Substitutions in a minibinder against sporulation protein YqfC

The target is sporulation protein YqfC from Eubacteriales, or possibly one domain of it: MESIGRSLDIPQDTFGGCAHIELRGNREAIVDGCCGVLEYCDDAIALNTGRLTVRFRGCDLTILSMQNGQAVIKGMISSLEYGN

The starting design is an 87-residue minibinder: NSFEEFREFIKNYSVDKAKDLGVEVPKSVQAFLLNNFNFASDKLAKAIYKEIKEKRASGELPPHISAGLSEEEAKILVELVEKLEQQ

Predicted structure:
Amino acid sequence: MESIGRSLDIPQDTFGGCAHIELRGNREAIVDGCCGVLEYCDDAIALNTGRLTVRFRGCDLTILSMQNGQAVIKGMISSLEYGN
Amino acid sequence: NSFEEFREFIKNYSVDKAKDLGVEVPKSVQAFLLNNFNFASDKLAKAIYKEIKEKRASGELPPHISAGLSEEEAKILVELVEKLEQQ
């Protein structure tokens, strides 16, 4: 019973707290599930998304909007890191 | 109510709306606003808003607000609160 359930029956969203991240080239990102801004400067934006920190690095990075936990980020994105 | 109007502005935050007020808002101040007025509970946000307004009247910034912001950044925060109250 347990072994069959653990392999196939757990939906991806049962654990909660996972950010949804959409990248549009290297110029825009849309992040759902934001609950904090940990770093915000021209070359770095770090967002708390519950279980993970999502850190963008680049230049001219700007949070264009923040509504209902959705951040829209623009700029020159060079990397994206996950952390705990 | 000025707190409710301020909180709604920050809950619907965009850089274009902030620019329409004519206040240049540094990224450090924007992060402060988002953390304390977009994401925070009504109880916490209201308490922080009251602190900002009380220190504006006294001319001195509260230590827990100024600890994360420079003197110039804290003045910008106060100016933004003033501008939104006049709307």

Every structure here, and every verdict on whether binding rises, falls or holds, comes from computation rather than experiment.

The binder meets a site made mostly of strands. Its Tyr13 and Val15 form backbone hydrogen bonds with the target's Met66 and Leu64, while its third helix, from Lys27 to Phe39, lies across the target's Val37, Tyr40 and Met66. Each mutant is made from, and compared with, the best design so far. Substitutions always refer to the binder.

1. Problem: Binder Lys27 forms a salt bridge with target Asp42, hydrogen-bonds to the target's Leu61 backbone and lies against Tyr40 and Cys41. Binder Leu34 and Phe39 both touch target Val37 and Met66, with Phe39 also covering Cys34 to Gly36. What does K27L/L34F/F39I do? Solution: The mutant is predicted to bind far more weakly and is dropped. No reliable pose emerges. Leucine cannot make lysine's polar bonds, and the other substitutions reshape a hydrophobic patch, so any of the three could be responsible.

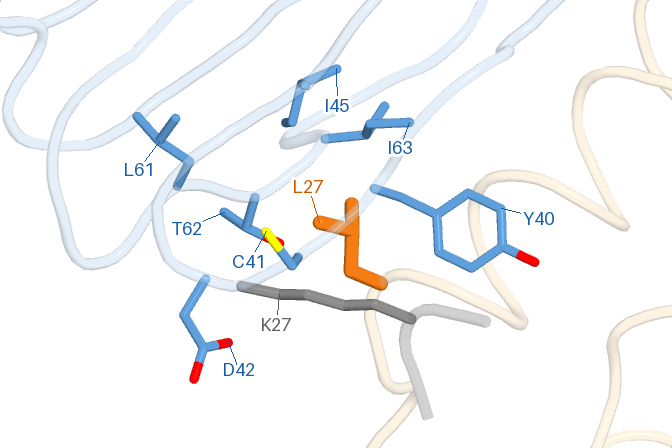
K27L near target Tyr40, Cys41, Asp42 and Leu61, with the old side chain gray, the new one orange and target residues blue. Here and below, any dashes link polar atoms that lie close in one sampled model; the text goes by what most predictions agree on, which may be fewer bonds.

2. Problem: Binder Ala45, in the fourth helix, has no lasting contact with the target. Does A45S matter? Solution: Predicted binding is essentially unchanged, and the starting design stays. Serine makes no steady contact either, and its small hydroxyl seems to be tolerated.

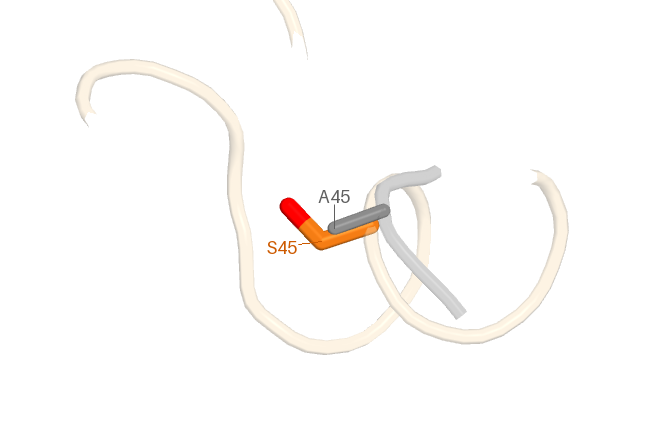
A45S, with no target residue near enough to draw.

3. Problem: Binder Tyr13 pairs its backbone with target Met66, Ser14 rests on target Ser65, and Val15 both pairs with and leans on target Leu64. How does Y13F/S14N/V15I fare? Solution: It is predicted to bind more tightly and becomes the best design so far. Both backbone pairings survive. Phe13 now nestles against target Ile63, Ser65 and Met66, Ile15 still meets Leu64, and Asn14 only grazes the target. More hydrophobic side chains may support the pairing, though no single substitution can be credited.

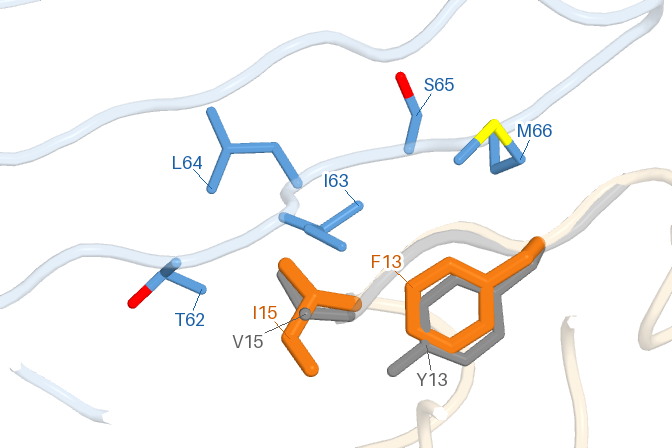
Y13F and V15I beside target Ile63, Leu64, Ser65 and Met66.

4. Problem: Binder Phe13 holds the contacts just described, and Gln30 now hydrogen-bonds to target Tyr40 as well as lying against it. What follows from F13L/Q30V? Solution: The pair is predicted to destabilize the complex severely and is discarded. Leu13 touches target Ile63 and Ser65 but loses Met66, backbone bond included, and binder Ile15 lets go of Leu64. Val30 reaches Tyr40 but has no polar group to bond with it. The interface apparently loosens at both ends.

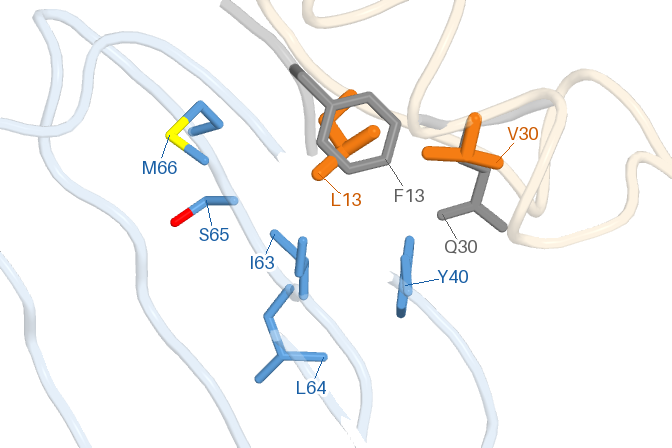
F13L and Q30V with target Tyr40 and Ile63 to Met66.

5. Problem: Binder Phe13 and Ile15 line the target's Ile63 to Met66 strand, and Ala31 sits against target Val37 and Tyr40. What is the effect of F13Q/I15Y/A31D? Solution: Much weaker binding is predicted, so the mutant is set aside. Its placement is too uncertain to give contacts. Aspartate would press a charge against a largely nonpolar surface, although polar Gln13 or bulky Tyr15 could also be the cause.

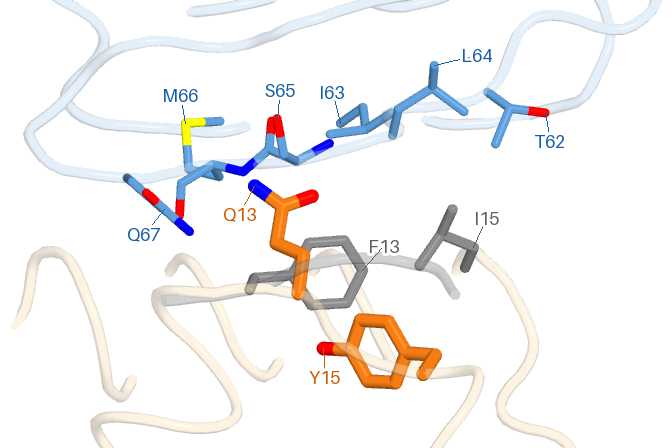
F13Q and I15Y, overlaid on the earlier design's pose, beside target Thr62 to Gln67.

6. Problem: Binder Lys11 only brushes target Met66, Gln67 and Asn68, while Ala31 fits against target Val37 and Tyr40. What about K11R/A31V? Solution: This mutant is predicted to bind more weakly and is not kept. Arg11 remains marginal and Val31 keeps alanine's partners, but binder Gln30 loses its hydrogen bond to Tyr40. The branched valine may crowd that tyrosine, though a role for arginine is not excluded.

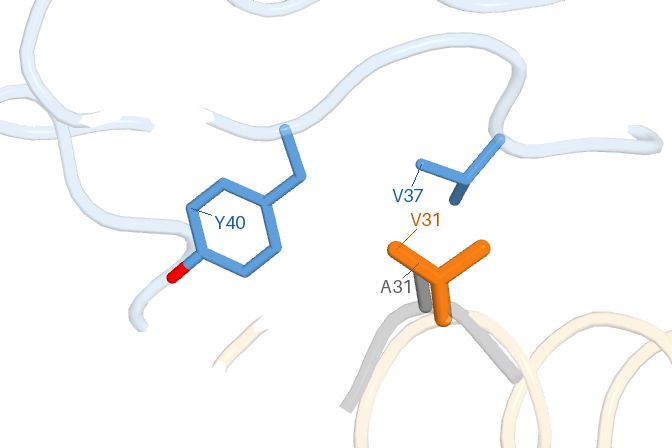
A31V facing target Val37 and Tyr40.

7. Problem: Binder Phe13 touches target Ile63, Ser65 and Met66, Asn14 skims target Leu64 and Ser65, and Ser28 hardly reaches target Tyr40. How does F13Y/N14D/S28M compare? Solution: The complex is predicted to be destabilized, and the best design so far stands. Tyr13 keeps Ser65, Met66 and the backbone bond but loses Ile63, while Asp14 and Met28 stay peripheral. The restored hydroxyl may suit this spot less well, in line with mutant 3, but the new charge or the methionine could contribute.

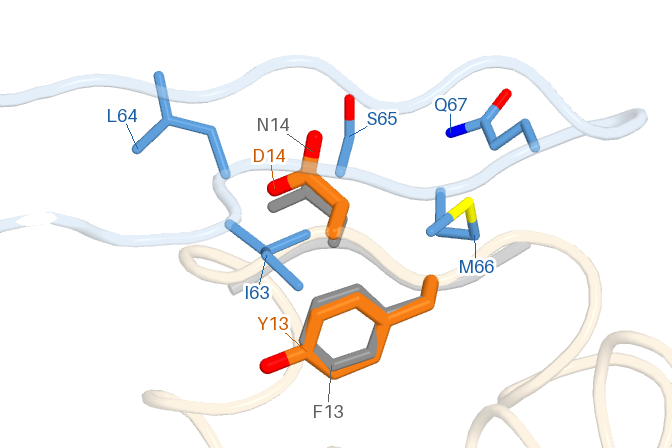
F13Y and N14D, with the old binder overlaid on the new pose, along target Ile63 to Gln67.

8. Problem: The binder's own Leu61 lies in a loop and makes no steady target contact. What does L61M bring? Solution: Tighter binding is predicted, and Met61 is carried forward. It has no steady target contact either, so the contacts leave the gain unexplained. An effect on the binder's own fold is possible.

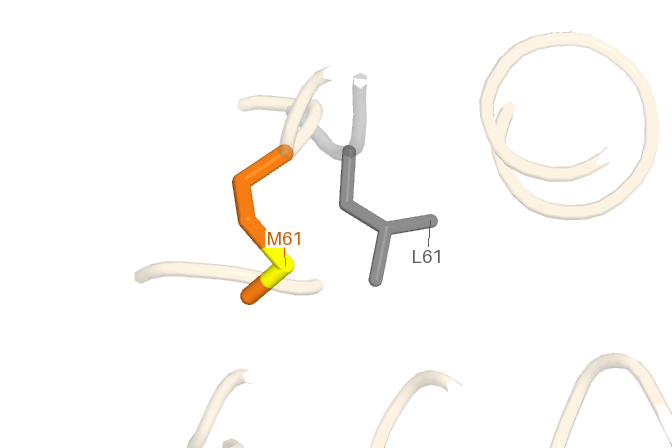
L61M in the binder, with no target residue close enough to show.

9. Problem: Binder Asn35 hydrogen-bonds to the backbone of target Val37 and rests against that residue. What happens with N35G? Solution: The substitution is predicted to weaken binding and is rejected. Gly35 makes no lasting contact, and binder Ala31 and Leu34 also lose touch with Val37. Asparagine probably helps seat this stretch of helix, whereas glycine has no side chain to offer and makes helices more flexible.

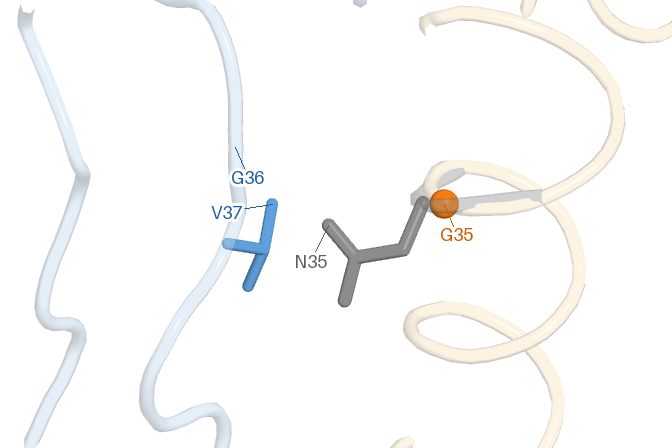
N35G next to target Gly36 and Val37.

10. Problem: Binder Gln30 hydrogen-bonds to target Tyr40, and Phe39 covers target Cys34, Cys35, Gly36 and Met66. What comes of Q30E/F39Y? Solution: A large destabilization is predicted, and neither substitution is retained. The model finds no dependable arrangement for the complex. Although both shapes change little, glutamate brings a charge and gives up an amide donor, and tyrosine may push a hydroxyl into a close-fitting patch. Their effects cannot be separated.

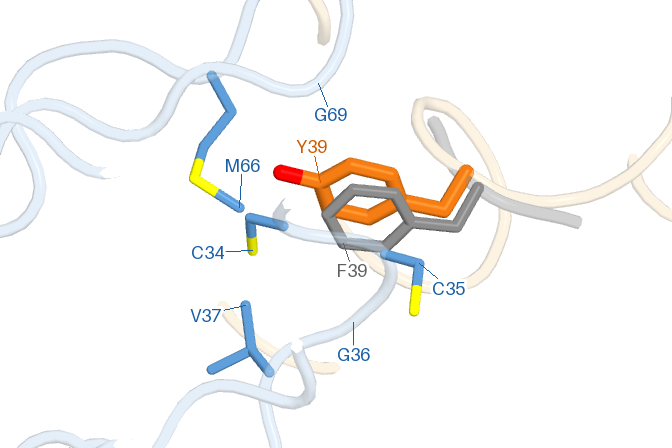
F39Y beside target Cys34 to Val37, Met66 and Gly69.

11. Problem: Binder Lys11 is at the fringe near target Gln67, Phe13 currently touches target Ser65 and Met66, and Asn35 bonds to the target's Val37 backbone. How does K11Q/F13M/N35F perform? Solution: It is predicted to bind much more weakly and goes no further. No trustworthy pose is available. Phe35 cannot supply asparagine's hydrogen bond and may be too large, while flexible Met13 gives up a flat ring. Either is a plausible cause.

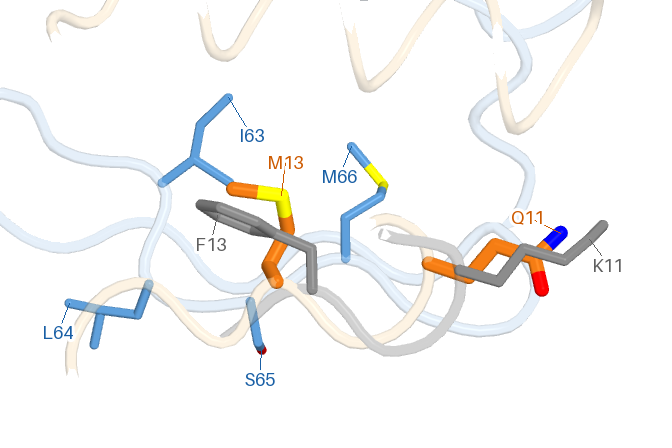
F13M and K11Q, overlaid on the earlier design's pose, near target Ile63 to Met66.

12. Problem: Binder Lys55 and Leu80, in the fourth and sixth helices, have no steady target partners. What is the result of K55F/L80F? Solution: The pair is predicted to stabilize the complex, making this the best design so far. Neither phenylalanine settles on the target, so direct contacts do not account for it. One or both rings might improve packing within the binder.

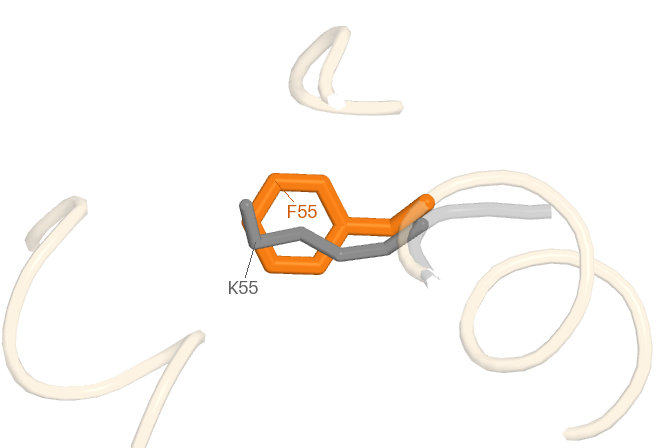
K55F, with no target residue within drawing range.

13. Problem: Binder Glu60 is a loop residue with no persistent target contact. Does reversing its charge with E60K make a difference? Solution: Binding is predicted to stay about the same, and Glu60 remains. Lysine finds no target partner either, which suggests that charge here matters little.

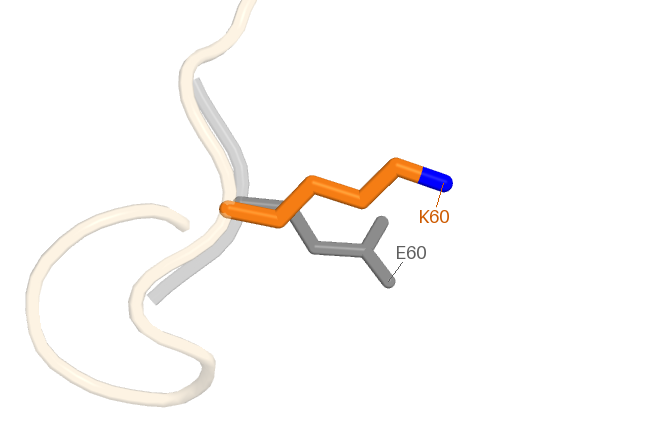
E60K, with no target residue nearby to draw.

14. Problem: Binder Phe13 lies on target Ser65 and Met66, Ala31 on target Val37 and Tyr40, and Phe39 on target Cys34 to Gly36 and Met66. What does F13G/A31H/F39M do? Solution: Predicted binding falls sharply, and the mutant is abandoned. The binder has no well-defined position on the target. Two aromatic rings are removed while a bulky one replaces a small methyl group, so both gaps and crowding are plausible.

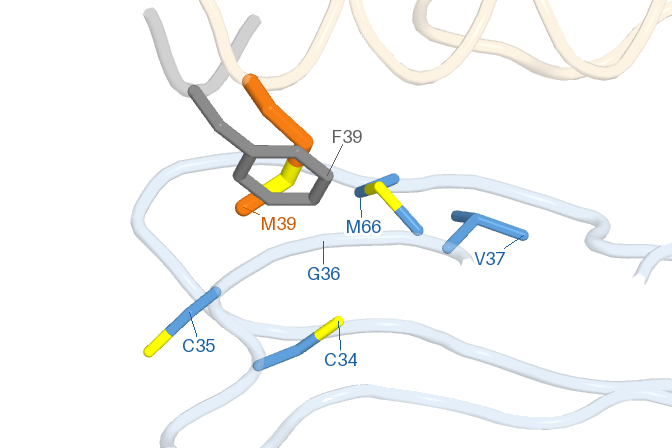
F39M near target Cys34 to Val37 and Met66.

15. Problem: Binder Leu34 touches target Val37 and Met66, and Asn38 hydrogen-bonds to the Met66 backbone. How does L34I/N38F turn out? Solution: It is predicted to destabilize the complex greatly and is not adopted. Yet Ile34 adds target Ile63, as does binder Phe13, and Phe38 spreads over target Met66, Gln67 and Gly69. The Asn38 hydrogen bond disappears, and binder Asn12 no longer rests on Gln67. The extra contacts may reflect a strained fit around the large ring or the branched isoleucine.

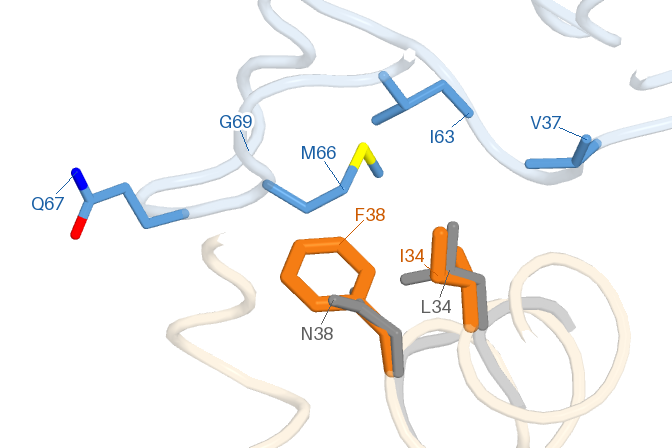
L34I and N38F among target Val37, Ile63, Met66, Gln67 and Gly69.

16. Problem: Binder Ala18 and Ala40 lack steady target contacts, while Asn38 bonds to the target's Met66 backbone. What is the effect of A18V/N38S/A40G? Solution: No appreciable change in binding is predicted, so the best design so far is retained. None of the new residues holds a target contact. Binder Phe13 gains target Ile63, and binder Asn12 loses a hydrogen bond to Gln67. The Asn38 bond thus seems dispensable, unless other changes compensate, and its loss alone is unlikely to explain mutant 15.

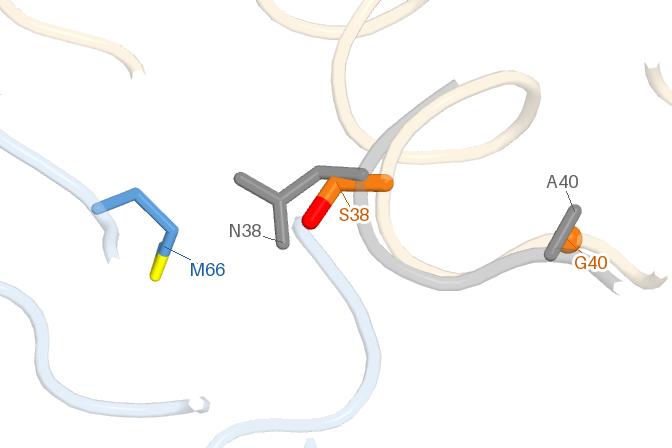
N38S and A40G with target Met66.

17. Problem: Binder Ile10 just grazes target Met66, while Asn35 and Asn38 bond to the backbones of target Val37 and Met66. What follows from I10V/N35D/N38H? Solution: The mutant is predicted to bind more weakly and is left behind. Val10 stays marginal, Asp35 keeps the Val37 contacts, and His38 trades the hydrogen bond for contact with Met66 and Gln67. A ring at 38 may again fit poorly, or the charge at 35 may be costly.

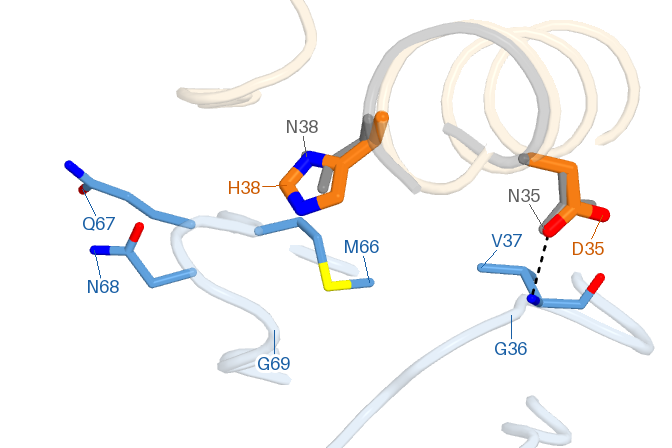
N35D and N38H near target Gly36, Val37 and Met66 to Gly69.

The best design overall is mutant 12, which carries Y13F/S14N/V15I/K55F/L61M/L80F. It has a confidently modelled interface and is predicted to bind far more tightly than the start: NSFEEFREFIKNFNIDKAKDLGVEVPKSVQAFLLNNFNFASDKLAKAIYKEIKEFRASGEMPPHISAGLSEEEAKILVEFVEKLEQQ

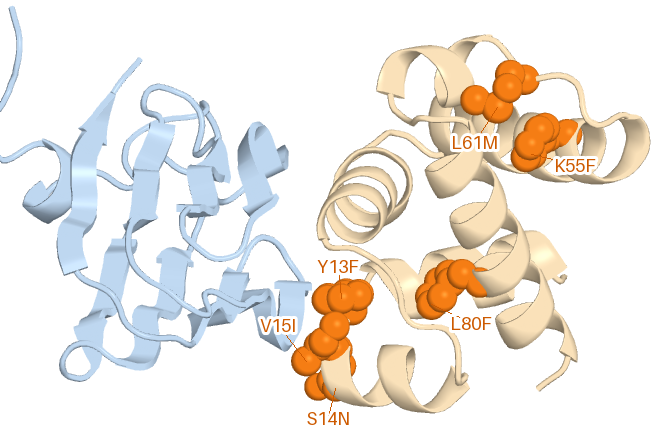
The final complex, with the target pale blue, the binder pale orange and side chains that differ from the start as orange spheres.

The predictions favor a binder that pairs its backbone with target Leu64 and Met66, using hydrophobic residues such as Phe13 and Ile15, with Asn12 alongside to meet target Gln67. On the third helix, they favor keeping Lys27 opposite target Asp42, neutral Gln30 and small Ala31 against target Tyr40, Leu34 against target Val37 and Met66, and Phe39 over target Cys34 to Gly36. Most of these preferences rest on substitutions tested in groups. The clearest single case is Asn35, whose side chain reaches the target's Val37 backbone and is favored over glycine.

Binder position 38 appears to accept a small polar residue, either asparagine or serine. The predictions argue against rings there, bulk or charge at 31, and loss of the aromatic ring at 13. They also favor Met61 and the Phe55/Phe80 pair, none of which makes steady contact with the target, so the body of the binder deserves attention along with its binding face.